Q: What is the starting design, and how does it sit on its target?

A: It is a 76-residue helical minibinder against a C-type lectin domain-containing protein from Ladona fulva. All structures and binding outcomes here come from computation, not measurement.

Target: MEVLPPQRSEGYEFFPGIGYYKLHTASENFVNASNICRNEGAHLAIINSEEEATVLTKMLQKGEYDIVWVGFHDPRKNRDFRTIFGTPLNETGFSKWKKGQPDGASKQFCGYFDPEGLGDVECEATFPSVMNFKPLPTLSLLGTNYLAFILSMM

Starting binder: SRAKRFILRIVEYMNEQQQQMFGALLYEVYMRIIKKGKSLDGLEELLEWIKEMLEAGMMSAKEALYAIAEFKESIQ

Predicted complex (target, then binder):
């Protein structure tokens, strides 16, 4: 089943070769921002390349915003920063920390972006966010009970 | 095994269609790992992380599916 792209009336802008992005201007804490994205069928943007970082930079400059939530955090509070999907941050295509970041505070477990790079901050801080629409991949194996098979193998 | 416990816990957060997608994604990941002769440790670690995030309300079932799909692409 093909998922339709978001419409422009929903506030998403298309960047060819990169994706659909929306700047959510209301300041929310990290969890609320994530939930808002989720309710729209989107996710906090995950930066996988310099090109994506450039897109986010342009969006921030156009809207005159300094900092936005993006989709990385340290939920285990052990300085192991990961994307919201579990990929170690240093294994993405963009892991450039802003000068002086991460600052190592024991209370800063959520990730932000500004044009100079990534940073960590308290998850209860409130910022605007960048949302990225990303449809689920199409699976050719649907219609077969692979879950039972996998459980039997493990 | 620990992976089996994680999978069983994760499916509690999924409807039937999501469970079918989860199984298909896991199958593709498992076969790719085995074909490349790699350990299942990375998948087990991801499943534990997904379980923790779902339990904490920091991840939805749809996001869990995205995480597995993204992990699959990282195996190359």
């Amino acid at each position: 089943m093909e998922v339709l792209p978001p419409q422009r009336s929903e506030g998403y802008e298309f960047f060819p070769g990169i994706g659909y992005y929306k700047l959510h201007t209301a300041s929310e804490n990290f969890v609320n921002a994530s939930n808002i994205c989720r309710n729209e069928g989107a996710h906090l943007a995950i930066i996988n390349s310099e090109e994506e970082a450039t897109v986010l930079t342009k969006m921030l400059q156009k809207g005159e915003y300094d900092i936005v939530w993006v989709g990385f955090h340290d939920p285990r509070k052990n300085r192991d920063f990961r994307t919201i999907f579990g990929t170690p941050l240093n294994e993405t295509g963009f892991s450039k920390w802003k000068k002086g970041q991460p600052d190592g505070a024991s209370k800063q477990f959520c990730g932000y972006f500004d044009p100079e790079g990534l940073g960590d901050v308290e998850c209860e801080a409130t910022f605007p966010s960048v949302m990225n629409f990303k449809p689920l991949p199409t699976l050719s194996l649907l219609g077969t009970n692979y879950l039972a098979f996998i459980l039997s193998m493990m | 095994s620990r992976a089996k416990r994680f999978i069983l816990r994760i499916v509690e957060y999924m409807n039937e269609q999501q469970q079918q997608m989860f199984g298909a994604l896991l199958y593709e990941v498992y076969m790719r790992i085995i074909k490349k002769g790699k350990s299942l440790d990375g998948l087990e670690e991801l499943l534990e992380w997904i379980k923790e995030m779902l339990e904490a309300g920091m991840m939805s079932a749809k996001e869990a599916l995205y995480a597995i799909a993204e992990f699959k692409e990282s195996i190359q």

Binder helices 1 and 2 lie against the target's hydrophobic helix, from Y146 to M153. Helices 3 and 4 cover target loops carrying P75, F85 and L136, with salt bridges to the target's R38, R76 and R82. This design is the first reference, and each variant is built on and compared with the current reference.

Q: The first variant combines L26->N, E28->M and E63->Q. L26 rests on target I150, E28 grazes L139, and E63 contacts F85 and forms a salt bridge with R38. What happens?

A: It underperforms badly in silico, with no reliable binding arrangement. Losing a hydrophobic contact or a charge pair could be responsible, but the three substitutions cannot be separated.

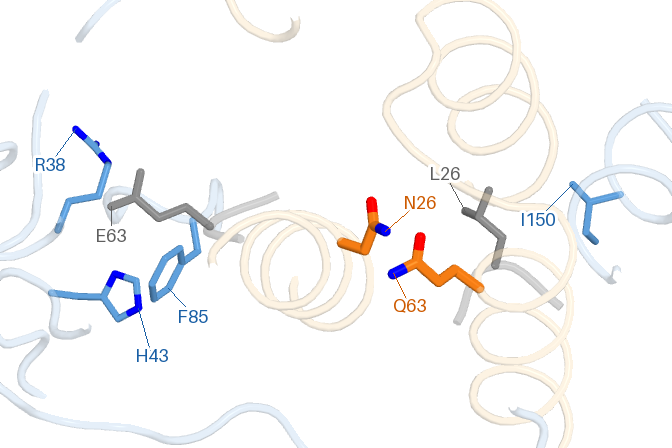
E63->Q and L26->N overlaid on the earlier pose near target R38, F85 and I150, with old side chains gray, new ones orange and target residues blue. These views use one predicted model apiece and draw its polar contacts as dashes; the text goes by what most predictions agree on, which may be fewer bonds.

Q: What about K62->R in helix 4, where lysine lies against target L136?

A: This is predicted to be beneficial and becomes the reference. Arginine keeps the L136 contact, and binder Y66 gains a hydrogen bond to the target's P135 backbone. The benefit may be indirect, through better seating of helix 4.

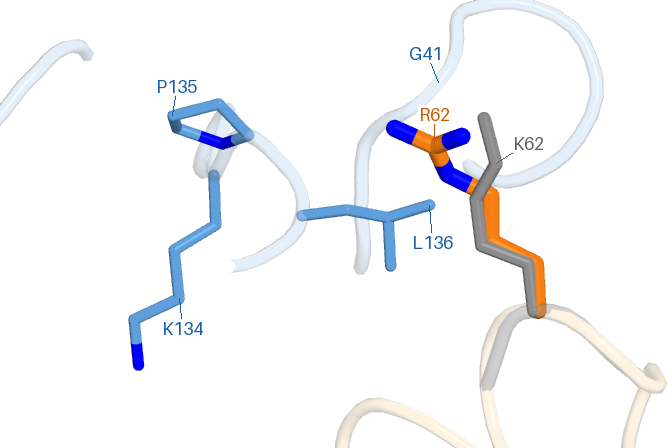
K62->R with target G41, K134, P135 and L136.

Q: And E63->M, replacing the glutamate that pairs with target R38 and touches F85?

A: The prediction is strongly deleterious, and no dependable pose emerges. In this setting, the binder may rely on negative charge near R38.

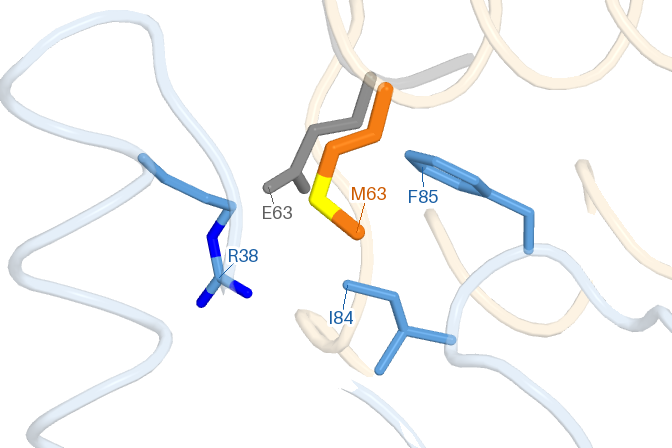
E63->M with target R38, I84 and F85.

Q: How do A24->S and E45->N fare together? A24 brushes target L139, L141 and Y146, while E45 has no consistent partner in this reference.

A: They are predicted to be neutral. Serine stays lightly in touch, N45 finds no partner, and binder M58 gains a backbone hydrogen bond to target R38. Neither old side chain seems to contribute much.

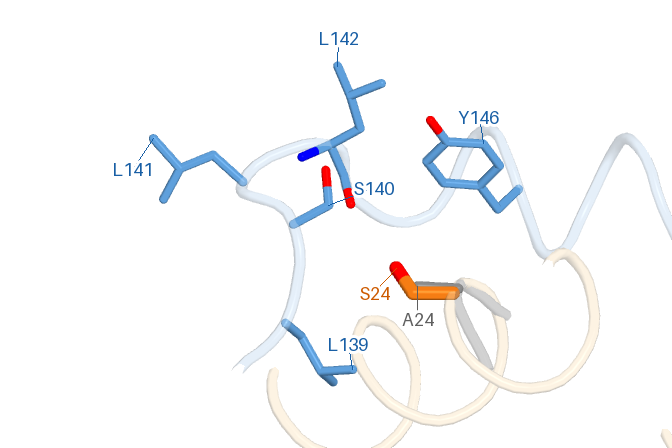
A24->S with target L139, S140, L141 and Y146.

Q: F22 in helix 2 only skims target L147. What does F22->E do?

A: The variant underperforms severely in silico and has no trustworthy pose. So light a contact hardly explains this, though a charge may be costly beside that greasy surface or within the binder's own packing.

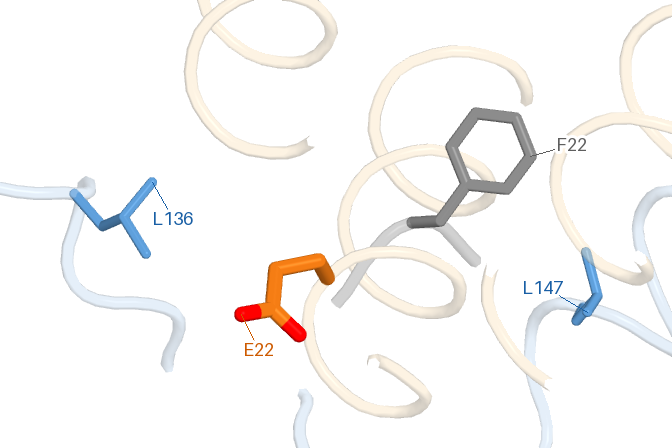
F22->E overlaid on the earlier pose near target L136 and L147.

Q: Its neighbor M21 nestles against target L136 and L139. What about M21->V?

A: That is predicted to be deleterious. Valine loses L136 and just brushes L139, so it is probably too short to span the two leucines.

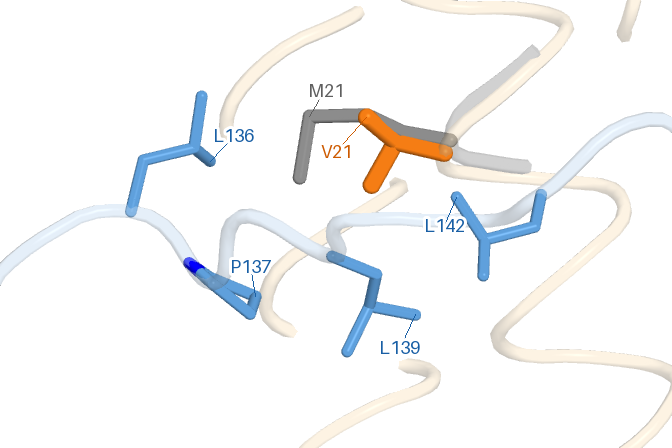
M21->V with target L136, P137, L139 and L142.

Q: What follows from Y30->P, where tyrosine covers target I150 and M153?

A: A heavily deleterious prediction, with no credible complex. Proline removes a broad contact surface and probably disrupts helix 2 as well.

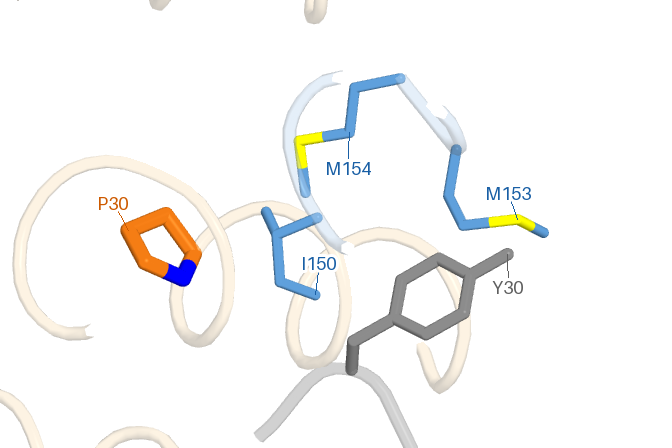
Y30->P overlaid on the earlier pose near target I150, M153 and M154.

Q: And E48->D in helix 3, at the fringe of target R76?

A: It performs on par with the reference in silico. Aspartate remains peripheral, while binder E52 settles against R76. Side-chain length seems unimportant here.

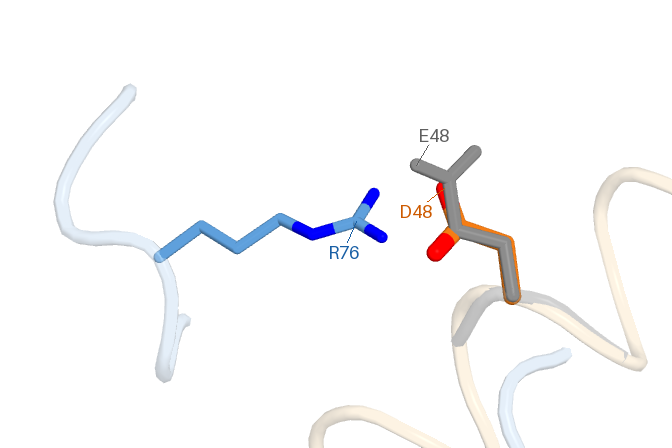
E48->D with target R76.

Q: Consider L25->A, R62->Q and E70->R. L25 touches target L139, R62 touches L136, and E70 lies on F85 while pairing with K134.

A: The combination is predicted to be neutral, so the reference stays. Q62 and R70 keep their hydrophobic contacts, but A25 loses its partner, R70 puts positive charge beside K134, and binder Y66 loses two hydrogen bonds to the target backbone. The contacts don't explain why this costs so little.

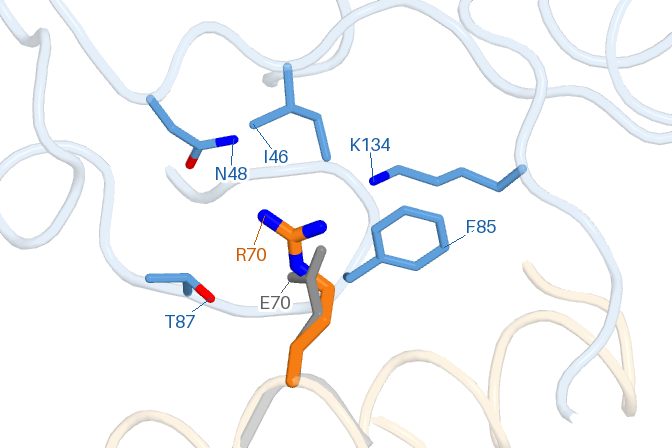
E70->R with target N48, F85, T87 and K134.

Q: M58, in the loop between helices 3 and 4, leans on target P75. How does M58->A do?

A: It underperforms in silico. Alanine makes no lasting contact and the binder shifts. Despite new contacts elsewhere, binder W49 also loses P75, suggesting that methionine helps hold this end in place.

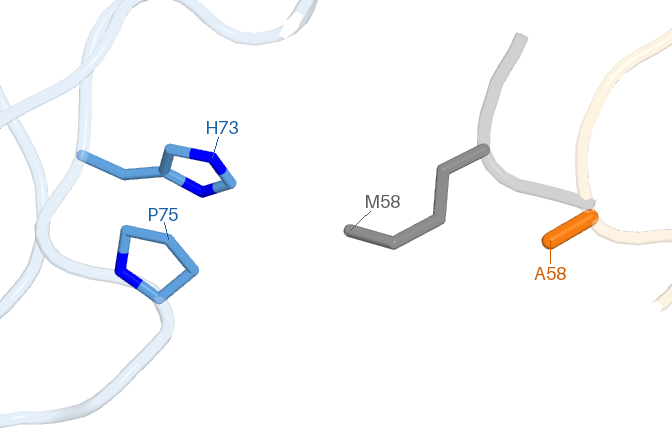
M58->A with target H73 and P75.

Q: What about V11->P, E52->D and Y66->F together? V11 touches target L147 and E52 pairs with R76. Y66 lies along F85 and K134 through P137, hydrogen-bonding to that loop's backbone.

A: The set is predicted to be highly deleterious, and the pose becomes uncertain. Proline within helix 1 is a plausible cause, although the shorter acid and missing hydroxyl cannot be excluded.

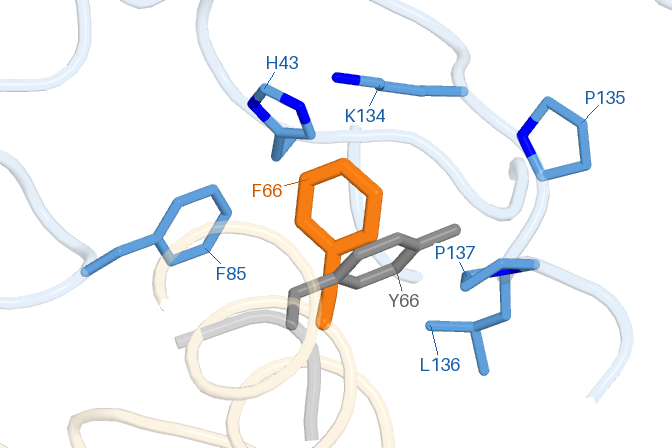
Y66->F with target F85 and K134 through P137.

Q: Back at the methionine on target P75, what does M58->E bring?

A: It underperforms by a wide margin in silico, without a well-defined pose. Together with the alanine result, this suggests that the position favors a sizable nonpolar side chain.

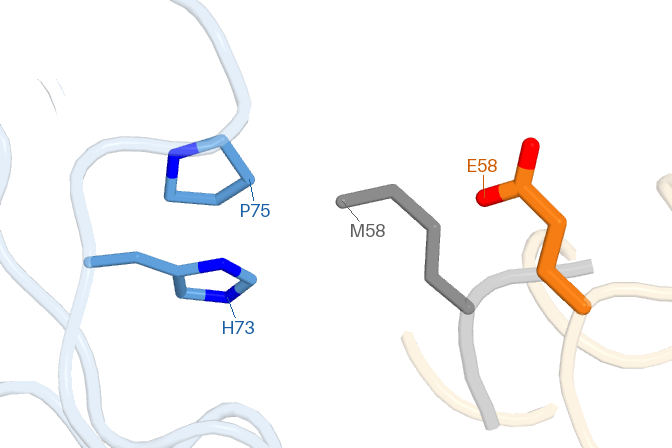
M58->E with target H73 and P75.

Q: How about S60->D with Y66->L? S60 sits against target R38, and Y66 has its contacts with F85 and the K134 loop.

A: The pair outperforms the reference in silico and replaces it. D60 stays against R38, and L66 keeps F85 and L136 without tyrosine's hydrogen bonds. Binder F22 now engages target L147, and L65 engages L136 as R62 leaves it. Extra negative charge near R38 may help, as may the repacking, but neither substitution is isolated.

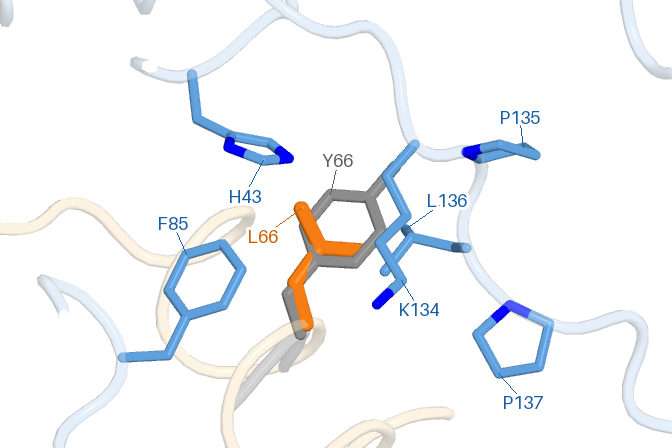
Y66->L with target H43, F85 and K134 through P137.

Q: What does E63->M do in this reference, where glutamate still forms its salt bridge with target R38?

A: Here it is predicted to be neutral and is not kept. Methionine trades the salt bridge for packing across R38, I84 and F85. Perhaps D60 now supplies the nearby negative charge, or L66 changes the fit. The same substitution can behave very differently with different neighbors.

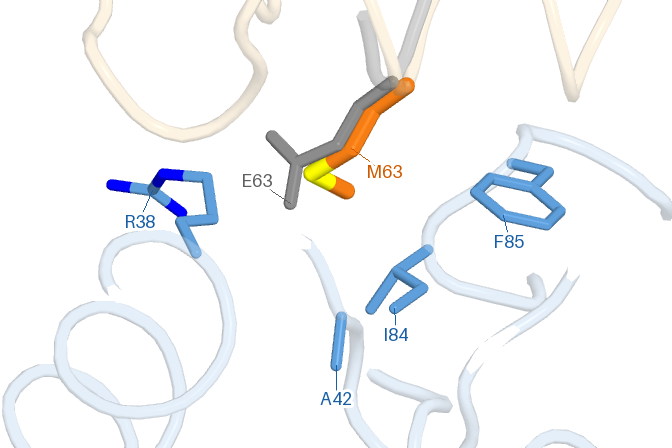
E63->M with target R38, A42, I84 and F85.

Q: And V29->T, M53->L and E63->M together? V29 has no regular target contact, M53 touches target P75, and E63 pairs with R38.

A: This variant outperforms by a large margin in silico and becomes the reference. T29 remains off the interface, L53 keeps P75, and M63 spans R38, I84 and F85. Binder M59 gains F85, and M58 moves from P75 to H73. Since E63->M alone is neutral, the gain presumably needs one or both of the others, perhaps through tighter packing around these loops.

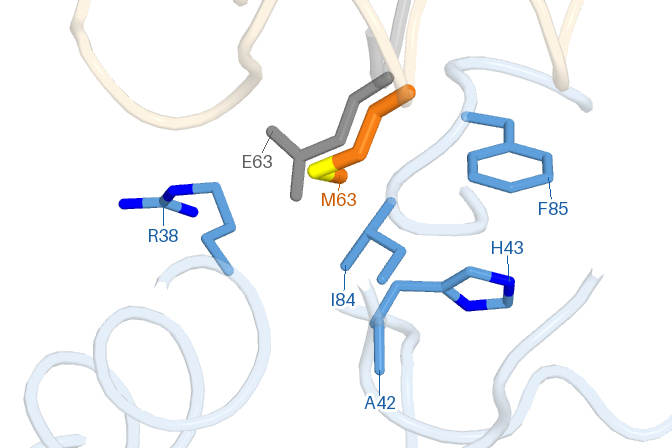
E63->M with target R38, H43, I84 and F85.

Q: Q19 in helix 2 makes only glancing contact with target L147. What about Q19->H?

A: It is predicted to be strongly deleterious. Histidine finds no stable partner and the binder moves, losing contacts with target M154, H73 and K134. Why so peripheral a change spreads this far is unclear.

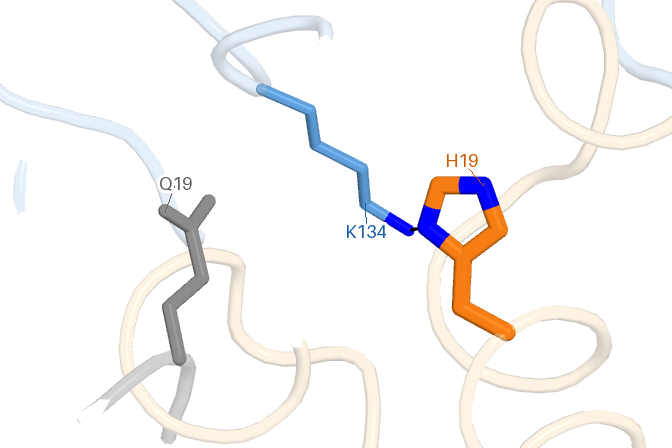
Q19->H with target K134, the old binder overlaid on the new pose.

Q: And Q20->R, where glutamine grazes target L139?

A: It underperforms drastically in silico, leaving no convincing pose. A bulky positive group may suit this hydrophobic loop poorly, but the slight original contact offers little explanation.

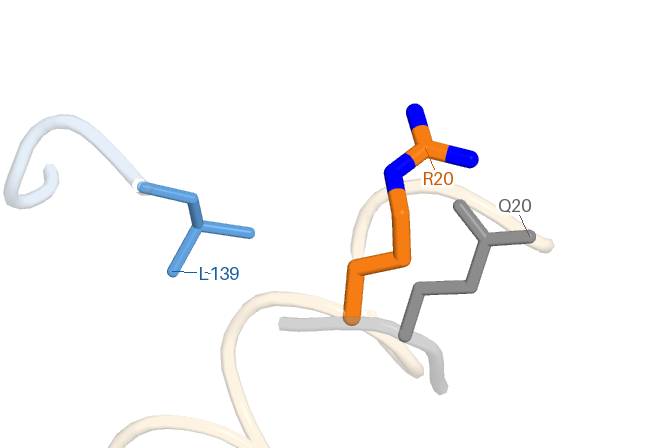
Q20->R overlaid on the earlier pose near target L139.

Q: What about M21->F, replacing the methionine across target L136 and L139?

A: The prediction is neutral, so the reference stands. Phenylalanine keeps both leucines and adds target M1, P137 and L142, while binder Y27 loses I150 and R62 loses L136. Sufficient reach seems to matter, but extra bulk brings no net gain.

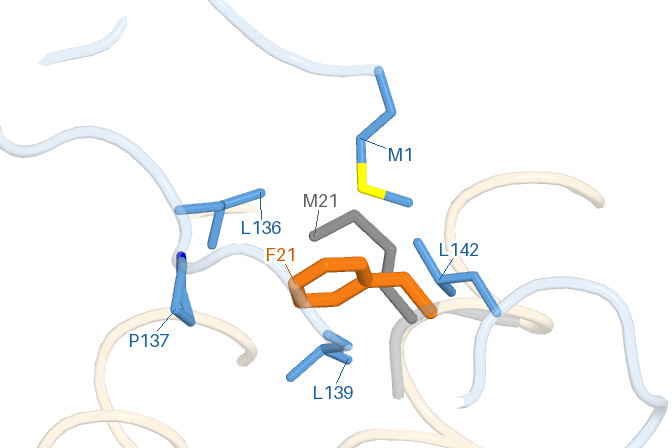
M21->F with target M1, L136, P137, L139 and L142.

Q: Which design is best overall?

A: The one carrying V29->T, M53->L, S60->D, K62->R, E63->M and Y66->L. It far outperforms the start in silico, with a well-defined predicted interface.

Final binder: SRAKRFILRIVEYMNEQQQQMFGALLYETYMRIIKKGKSLDGLEELLEWIKELLEAGMMDARMALLAIAEFKESIQ

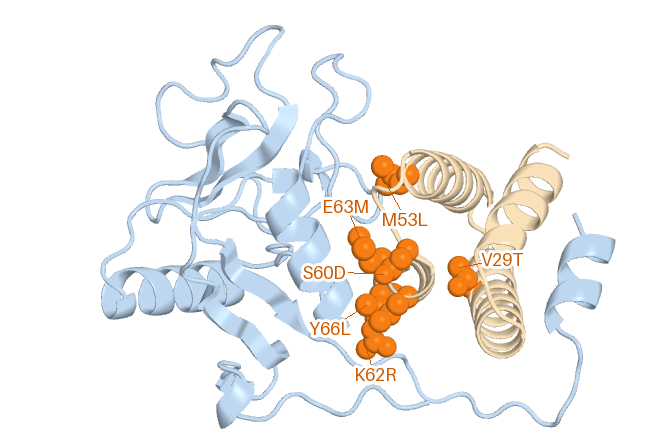
The whole final complex, with the target pale blue, the binder pale orange and side chains that differ from the start as orange spheres.

Q: What does this target want from a binder?

A: The predictions favor broad hydrophobic coverage with acids near the target's arginines. Binder I7, L8, V11, F22, L26, Y27 and Y30 cover the target helix, while position 21 needs a long or aromatic side chain to reach L136 and L139. W49, L53 and M58 cover the region around target H73 and P75, and M59, M63 and L66 gather on F85.

Binder D60 sits by target R38, E52 pairs with R76, and R62 hydrogen-bonds to the target backbone. Methionine at 63 is favored only in company with the other retained substitutions.

The predictions argue against proline in the contacting helices, glutamate at 22 or 58, and short side chains such as valine at 21 or alanine at 58. They also disfavor histidine at 19 and arginine at 20, even though the glutamines there hardly meet the target.